A binder for this site on RsfB, the anti-sigma-F factor antagonist of Mycobacterium tuberculosis, faces a chemically mixed surface. Leucine, methionine and phenylalanine side chains lie among positive charges and exposed backbone groups, and covering any of them means taking the place of water.

The target sequence is: MSAPDSITVTVADHNGVAVLSIGGEIDLITAAALEEAIGEVVADNPTALVIDLSAVEFLGSVGLKILAATSEKIGQSVKFGVVARGSVTRRPIHLMGLDKTFRLFSTLHDALTGVRGGRIDR

The starting design, a 71-residue minibinder, is: NNELKKQIFKIIEGDKSVTFVAEDFSLEDQLWTLIDSGVVFSFESEEEGEVVLRVENLKTGKISKLIIRQV

A model of the two together, with the target as the first chain:
Amino acid sequence: MSAPDSITVTVADHNGVAVLSIGGEIDLITAAALEEAIGEVVADNPTALVIDLSAVEFLGSVGLKILAATSEKIGQSVKFGVVARGSVTRRPIHLMGLDKTFRLFSTLHDALTGVRGGRIDR
Amino acid sequence: NNELKKQIFKIIEGDKSVTFVAEDFSLEDQLWTLIDSGVVFSFESEEEGEVVLRVENLKTGKISKLIIRQV
Repeated sequence: MSAPDSITVTVADHNGVAVLSIGGEIDLITAAALEEAIGEVVADNPTALVIDLSAVEFLGSVGLKILAATSEKIGQSVKFGVVARGSVTRRPIHLMGLDKTFRLFSTLHDALTGVRGGRIDR
Repeated sequence: NNELKKQIFKIIEGDKSVTFVAEDFSLEDQLWTLIDSGVVFSFESEEEGEVVLRVENLKTGKISKLIIRQV
């Protein structure tokens, strides 16, 4: 029996943008907690959603599925962005082609600007 | 980035390995196909143009390493 892997999930409001900050590991053991947190935030009908993966130390394929499903579920009515940098999160997202599916940012600041209707900063 | 349609795949399970070439497929399409086939994977590393994935078959519990090189 494997021990549960830890995941941290923090929700904050930044001027009408819901920010879901994730830390630790996203894998089969922690996936349900992540899905629940996303569901709760989406149910509050935010204007925009940012999932911040900056503190994530492991991103398995189950997490990539959750990100894709989130983008599909919220549709075009909610602006959606993901913060990821480095080889743990950004590279797997690129390999799966998900940068074509949702907006991908290197910093939370850029994501907040981008999902409020601004251009993606270089 | 899926700029090329040709990849070399090496699957390692224990002491055994199999190598094959896939043409006319994007890397992203193949990775999504893996997800649909009943496996989970994680990104292990990328060195010298080779992407290494740890793959777990949920049906059998077997762990393998998948090494992918783009042309």

All structures and binding changes here are computed from modelled interfaces, and none is measured. Each mutant is made from, and compared with, the best design so far, called the template.

## Mutant 1: position 42

The mutation is S to M at position 42, in the binder's third strand, where serine rests against target F58. Predicted binding is about level with the template, which stays unchanged.

Methionine keeps the contact with target F58 and reaches G60. Its strand neighbours gain contacts while binder L31, W32 and V51 lose some, so the changes may cancel.

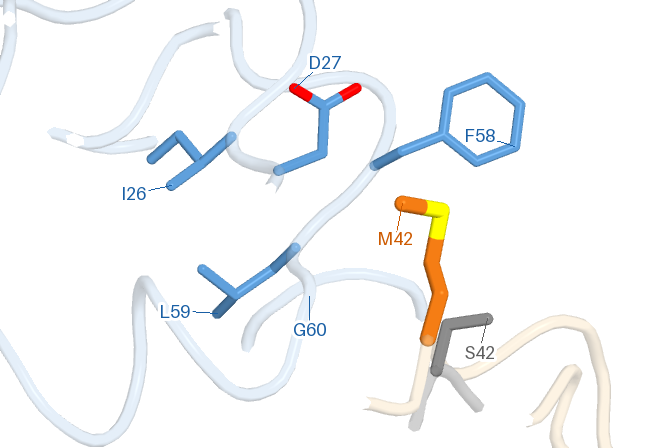
S to M at position 42, with the old side chain gray, the new one orange, and target I26, D27, F58, L59 and G60 blue. Dashes in these pictures mark polar contacts in a single prediction; a bond that most other predictions lack is treated as absent in the text.

## Mutant 2: position 35

I to K at position 35 replaces a residue of the binder's first helix that lies against target S61, K65 and M96. The variant shows greatly reduced predicted binding and is set aside.

No reliable bound arrangement emerges. A plausible reason is that lysine puts a positive charge into a partly nonpolar spot beside target K65, itself positive.

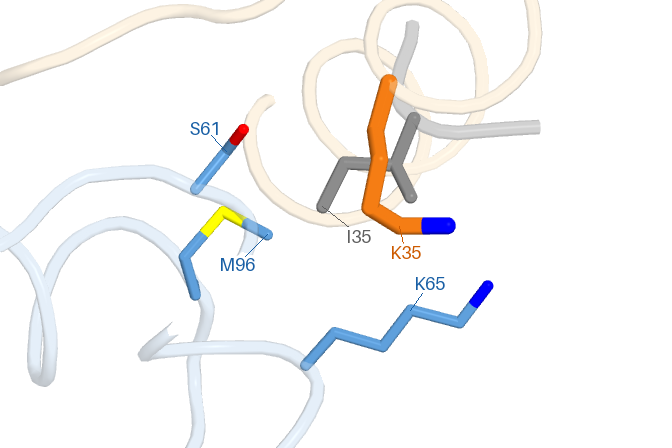
I to K at position 35, with target S61, K65 and M96.

## Mutant 3: position 57

N to D at position 57 alters a residue in the binder's fourth strand that has no lasting contact with the target. The mutation is predicted to leave the binder about equally potent, and it is not kept.

Aspartate also stays clear of the target, which probably explains why the added charge matters little.

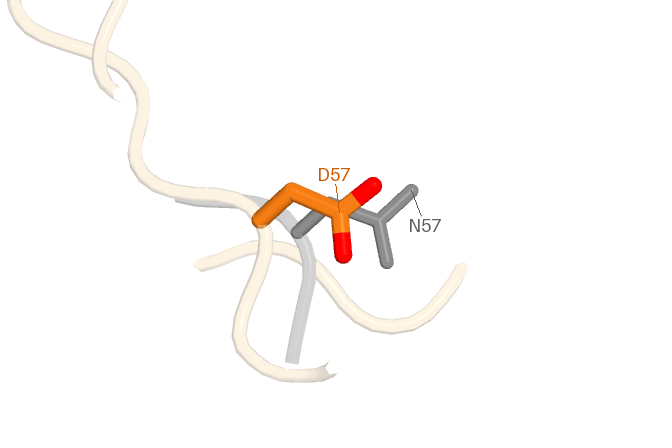
N to D at position 57, with no target residue near enough to draw.

## Mutant 4: positions 31, 32 and 35

This mutant combines L to V at position 31, W to V at position 32 and I to Y at position 35, all in the first helix. Each original residue touches target M96. The leucine also meets target L95, and the isoleucine S61 and K65, while the tryptophan covers K65, A68 and L98 and hydrogen bonds to the M96 backbone. Predicted affinity falls steeply, and the template stands.

The binder can no longer be placed with confidence. Valines are smaller and less suited to helices, and tyrosine may crowd its neighbours, but these effects cannot be separated here.

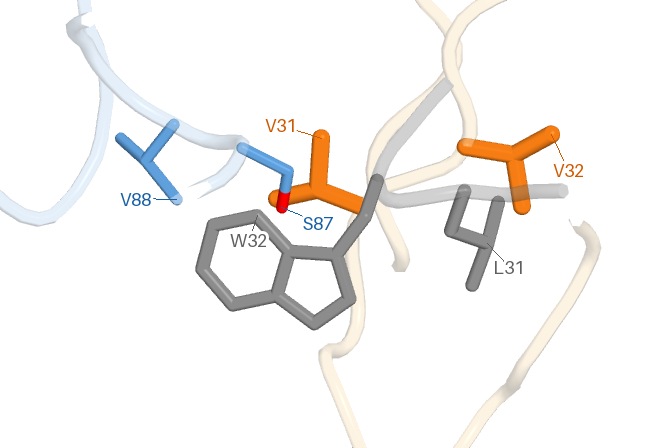
W to V at position 32 and L to V at position 31, with the old binder laid onto the new pose near target S87 and V88.

## Mutant 5: position 28

E to Q at position 28 neutralizes a first-helix glutamate that touches target M96 and G97 and forms a salt bridge with K100. Computed binding is down against the template, so glutamate stays.

Glutamine keeps the packing but loses the salt bridge. Among other shifts, binder F43 loses contact with target L95, so the cost may come from altered seating as well as from charge.

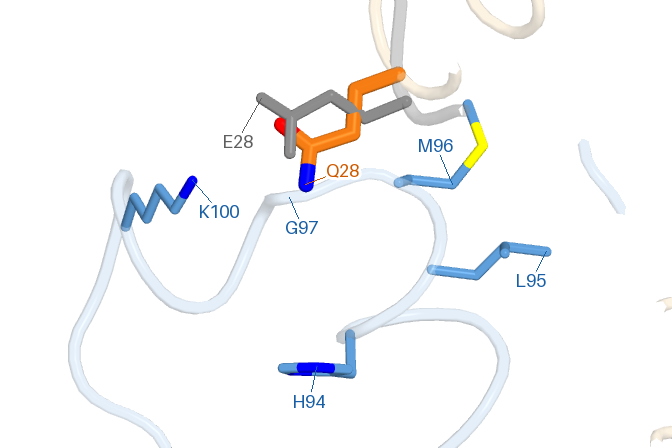
E to Q at position 28, with target H94, L95, M96, G97 and K100.

## Mutant 6: position 46

E to I at position 46 replaces a third-strand glutamate that forms a salt bridge with target R91. The variant shows improved predicted binding and becomes the template.

Isoleucine lies against target R91, P92 and L95, although a few contacts elsewhere lapse. Arginine has a hydrocarbon stem beneath its charged tip, and with proline and leucine it can form a greasy patch. Covering that patch seems to be worth more than pairing the charge.

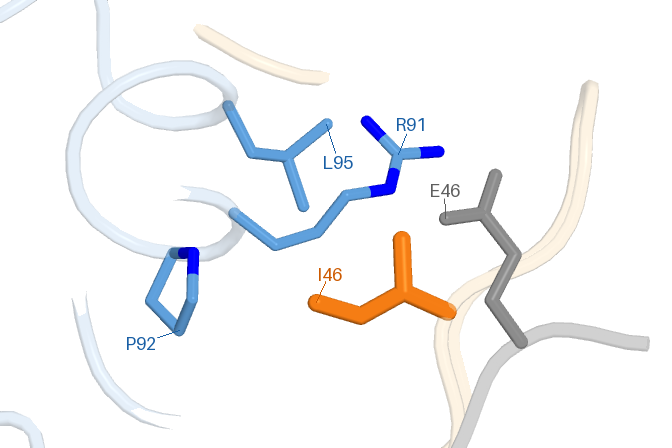
E to I at position 46, with target R91, P92 and L95.

## Mutant 7: position 1

N to S at position 1 changes the binder's first residue, which has no regular partner on the target. The binder is expected to be about as potent as before, and the template is retained.

Serine finds no partner either, consistent with a terminus that contributes little.

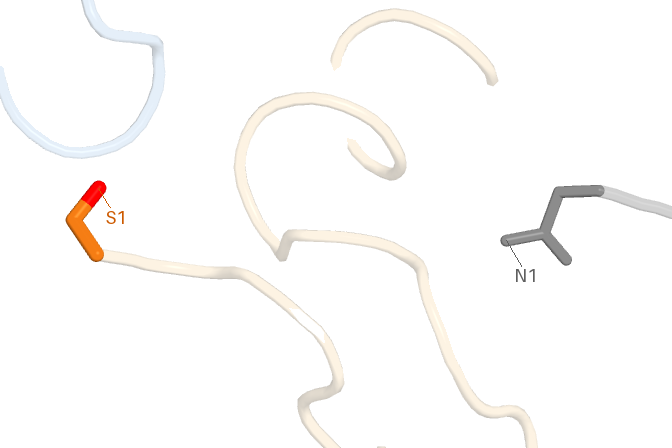
N to S at position 1, with the old binder laid onto the new pose and no target residue in range.

## Mutant 8: position 4

L to P at position 4 affects a binder loop residue outside the interface. Predicted affinity stays about the same, and leucine is kept.

Proline does not engage the target, and new contacts from binder V40 and V51 bring no clear benefit. Proline restricts the backbone, but this loop apparently tolerates it.

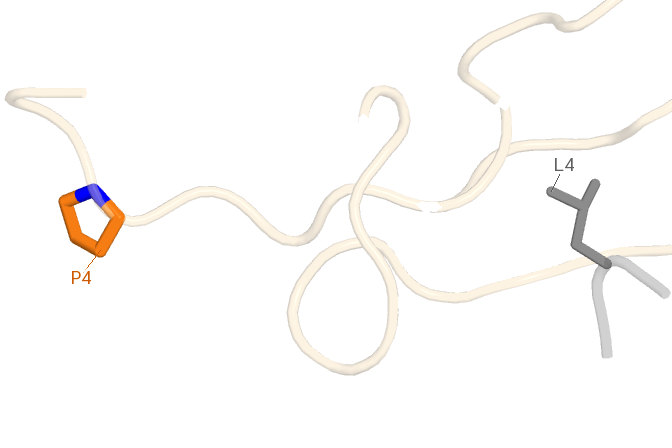
L to P at position 4, with the old binder laid onto the new pose and no target residue nearby.

## Mutant 9: positions 28, 56 and 71

E to Q at position 28 now comes with E to L at position 56, in the fourth strand, and V to L at position 71, at the chain's end. Binder E28 touches target M96 and G97 and pairs with K100, while the other two have no persistent contacts. Modelled binding is up against the template, and all three mutations are carried forward.

Binder Q28 gives up the salt bridge but still touches target M96, and now hydrogen bonds to its backbone. Binder L56 only grazes target L28, and binder L71 remains unengaged. The hydrogen bond may help, yet glutamine alone was unfavorable on the earlier template, so no single mutation can take the credit.

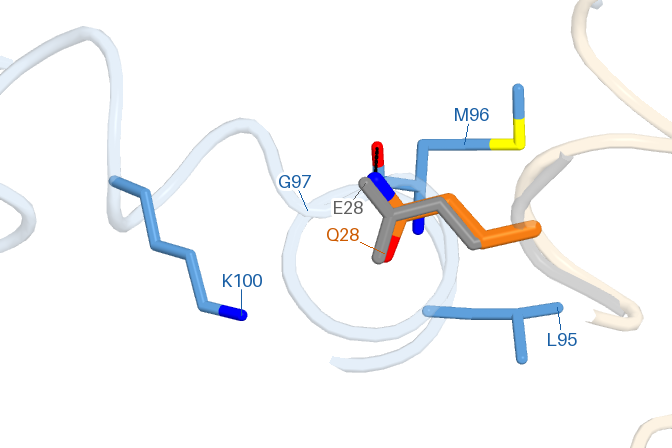
E to Q at position 28, with target L95, M96, G97 and K100.

## Mutant 10: position 28

Q to R at position 28 replaces the glutamine that touches target M96 and bonds to its backbone. The variant shows essentially unchanged predicted binding, so glutamine remains.

Arginine hydrogen bonds to the backbone of target H94 and L95 and rests on M96 and G97. It also brings its positive charge near target K100, and repulsion may offset the new bonds.

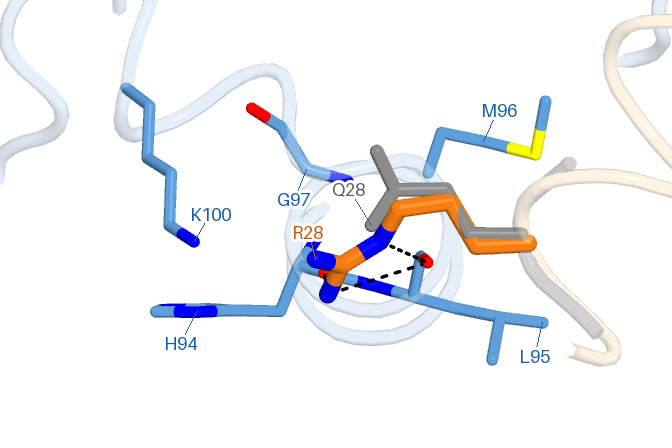
Q to R at position 28, with target H94, L95, M96, G97 and K100.

## Mutant 11: positions 1, 40 and 59

Three binder loop residues change: N to D at position 1, V to D at position 40 and K to D at position 59. Only the valine consistently touches the target, at V62. Together the mutations are predicted to leave potency much the same, and none is kept.

Binder D40 meets target L28, the other aspartates stay free, and binder Q28 loses its hydrogen bond to target M96. These loops may be exposed enough to keep the new charges hydrated.

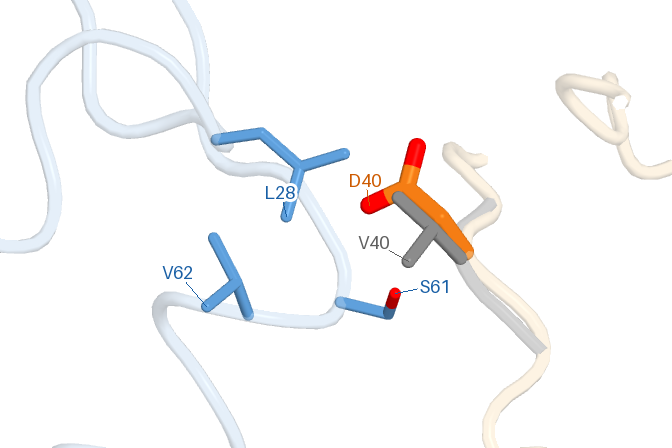
V to D at position 40, with target L28, S61 and V62.

## Mutant 12: positions 31, 35 and 43

L to Y at position 31 and I to T at position 35 alter the first helix, and F to V at position 43 alters the third strand. The leucine touches target L95 and M96, the isoleucine S61 and K65, and the phenylalanine P92 and L95. Predicted affinity drops sharply, and the template holds.

There is no dependable complex to inspect. Enlarging one nonpolar residue while shrinking two others probably spoils the fit, though each mutation's share is unknown.

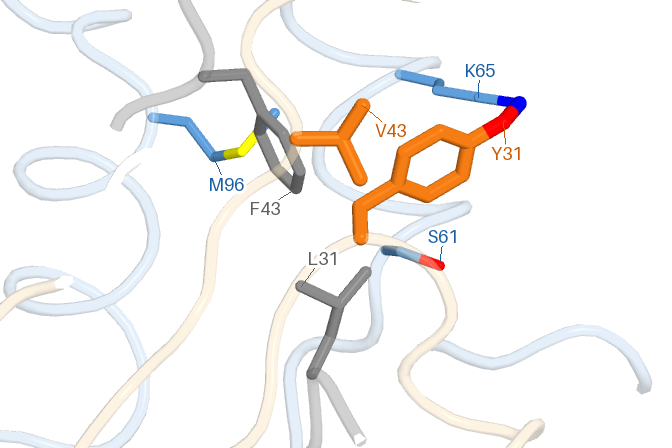
L to Y at position 31 and F to V at position 43, with the old binder laid onto the new pose near target S61, K65 and M96.

## Mutant 13: position 49

G to N at position 49 adds a side chain to a binder loop residue with no sustained target contact. Predicted binding is down relative to the template, and glycine stays.

Asparagine makes no lasting contact either, so the contacts do not explain the loss. Glycine can adopt unusual backbone angles, which this loop may need.

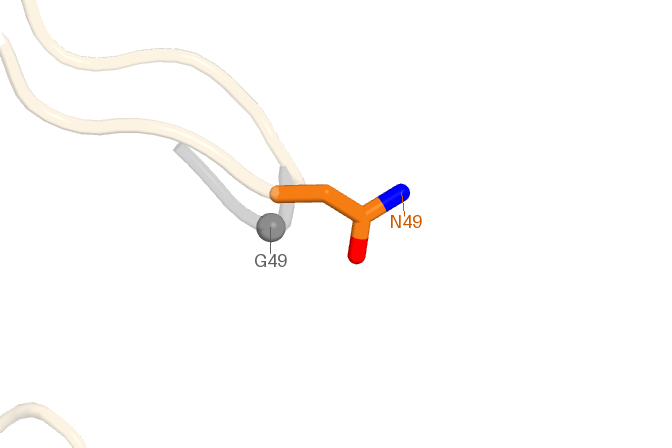
G to N at position 49, with no target residue close enough to show.

## Mutant 14: position 24

D to N at position 24 removes a charge from a second-strand residue that does not engage the target. The variant shows slightly improved predicted binding and becomes the template.

Asparagine likewise stays off the interface, and the contacts offer no explanation for this small gain.

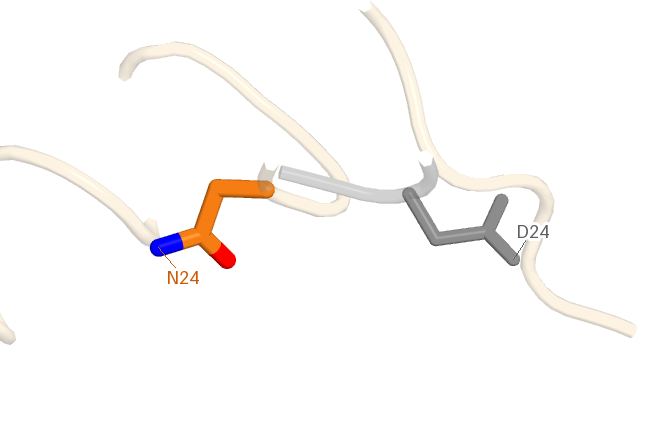
D to N at position 24, with the old binder laid onto the new pose and no target residue in range.

## Mutant 15: positions 32, 42 and 46

This mutant joins W to F at position 32, S to F at position 42 and I to Q at position 46. The helix tryptophan covers target A68, M96 and L98 and bonds to the M96 backbone. On the strand, the serine touches target F58, while the isoleucine covers R91, P92 and L95 and bonds to R91 through its own backbone. The combination is predicted to make the binder far less potent, and it is dropped.

The modelled placement becomes uncertain. Phenylalanine lacks tryptophan's hydrogen-bonding NH and is much bulkier than serine, and glutamine brings a polar group to a greasy patch. Any of these could contribute.

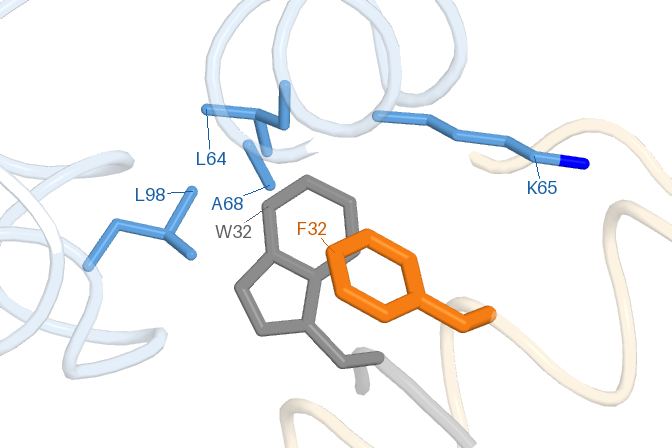
W to F at position 32, with the old binder laid onto the new pose near target L64, K65, A68 and L98.

## Mutant 16: position 41

F to T at position 41 changes a third-strand residue that lies against target S61 and hydrogen bonds to it through the binder's backbone. Predicted affinity goes down by a large margin, so phenylalanine is retained.

Threonine preserves the backbone hydrogen bonds but loses the packing, and new contacts from binder Q28 and W32 do not compensate. The ring itself therefore seems important, perhaps by shielding those bonds from water or by supporting the binder's fold.

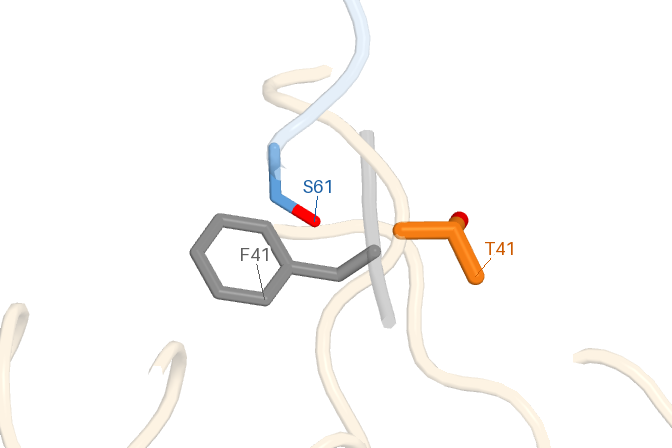
F to T at position 41, with target S61.

## Mutant 17: positions 41, 42 and 46

The third strand receives F to N at position 41, S to G at position 42 and I to M at position 46. The old residues meet target S61, F58 and the R91, P92 and L95 patch, respectively. Computed binding is far below the template's, and the mutations are discarded.

Binder N41 keeps the backbone bonds to target S61 without the packing. The glycine merely brushes target F58, G60 and S61, while the methionine reproduces isoleucine's contacts. By analogy with mutant 16, losing the ring could be enough, though glycine may also loosen the strand.

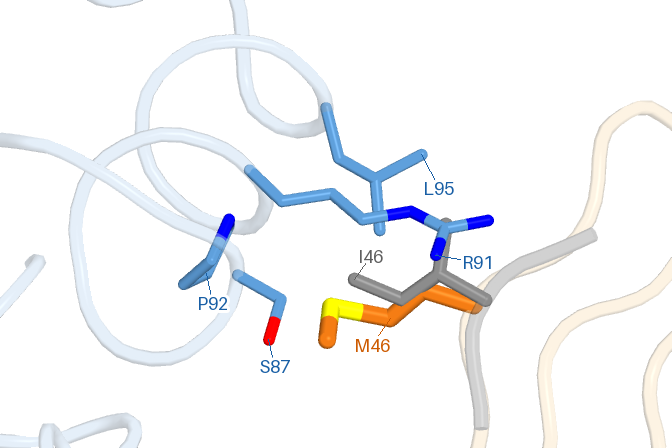
I to M at position 46, with target S87, R91, P92 and L95.

## The best design and what the target favors

The best design in the series is mutant 14: NNELKKQIFKIIEGDKSVTFVAENFSLQDQLWTLIDSGVVFSFESIEEGEVVLRVLNLKTGKISKLIIRQL

It carries D to N at position 24, E to Q at position 28, E to I at position 46, E to L at position 56 and V to L at position 71. Its predicted binding is far better than the starting design's, and its interface is modelled with confidence.

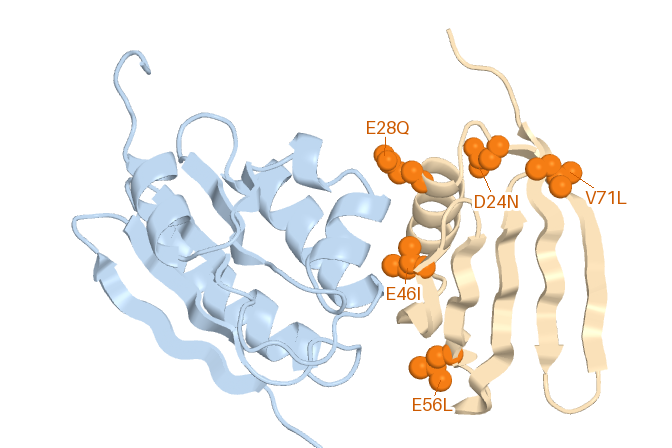
The final complex, with the target pale blue, the binder pale orange and the side chains that differ from the start as orange spheres.

The predictions favor a largely nonpolar face built from a helix and a strand. On the helix, binder L31, W32 and I35 cover the surface around target M96, with tryptophan also bonding to its backbone. Position 28 accepts glutamine or arginine, both able to donate hydrogen bonds to the target's backbone. On the strand, the predictions favor an aromatic ring at position 41 against target S61, serine or methionine at 42 beside target F58, and nonpolar side chains at 43 and 46 over target P92 and L95, with isoleucine preferred to glutamate beside target R91.

They argue against lysine at binder position 35, a small polar residue at 41 and asparagine in place of the loop glycine at 49. They also disfavor changing several interface residues at once, and since positions 31, 32 and 43 vary only in such combinations, their individual needs are less certain.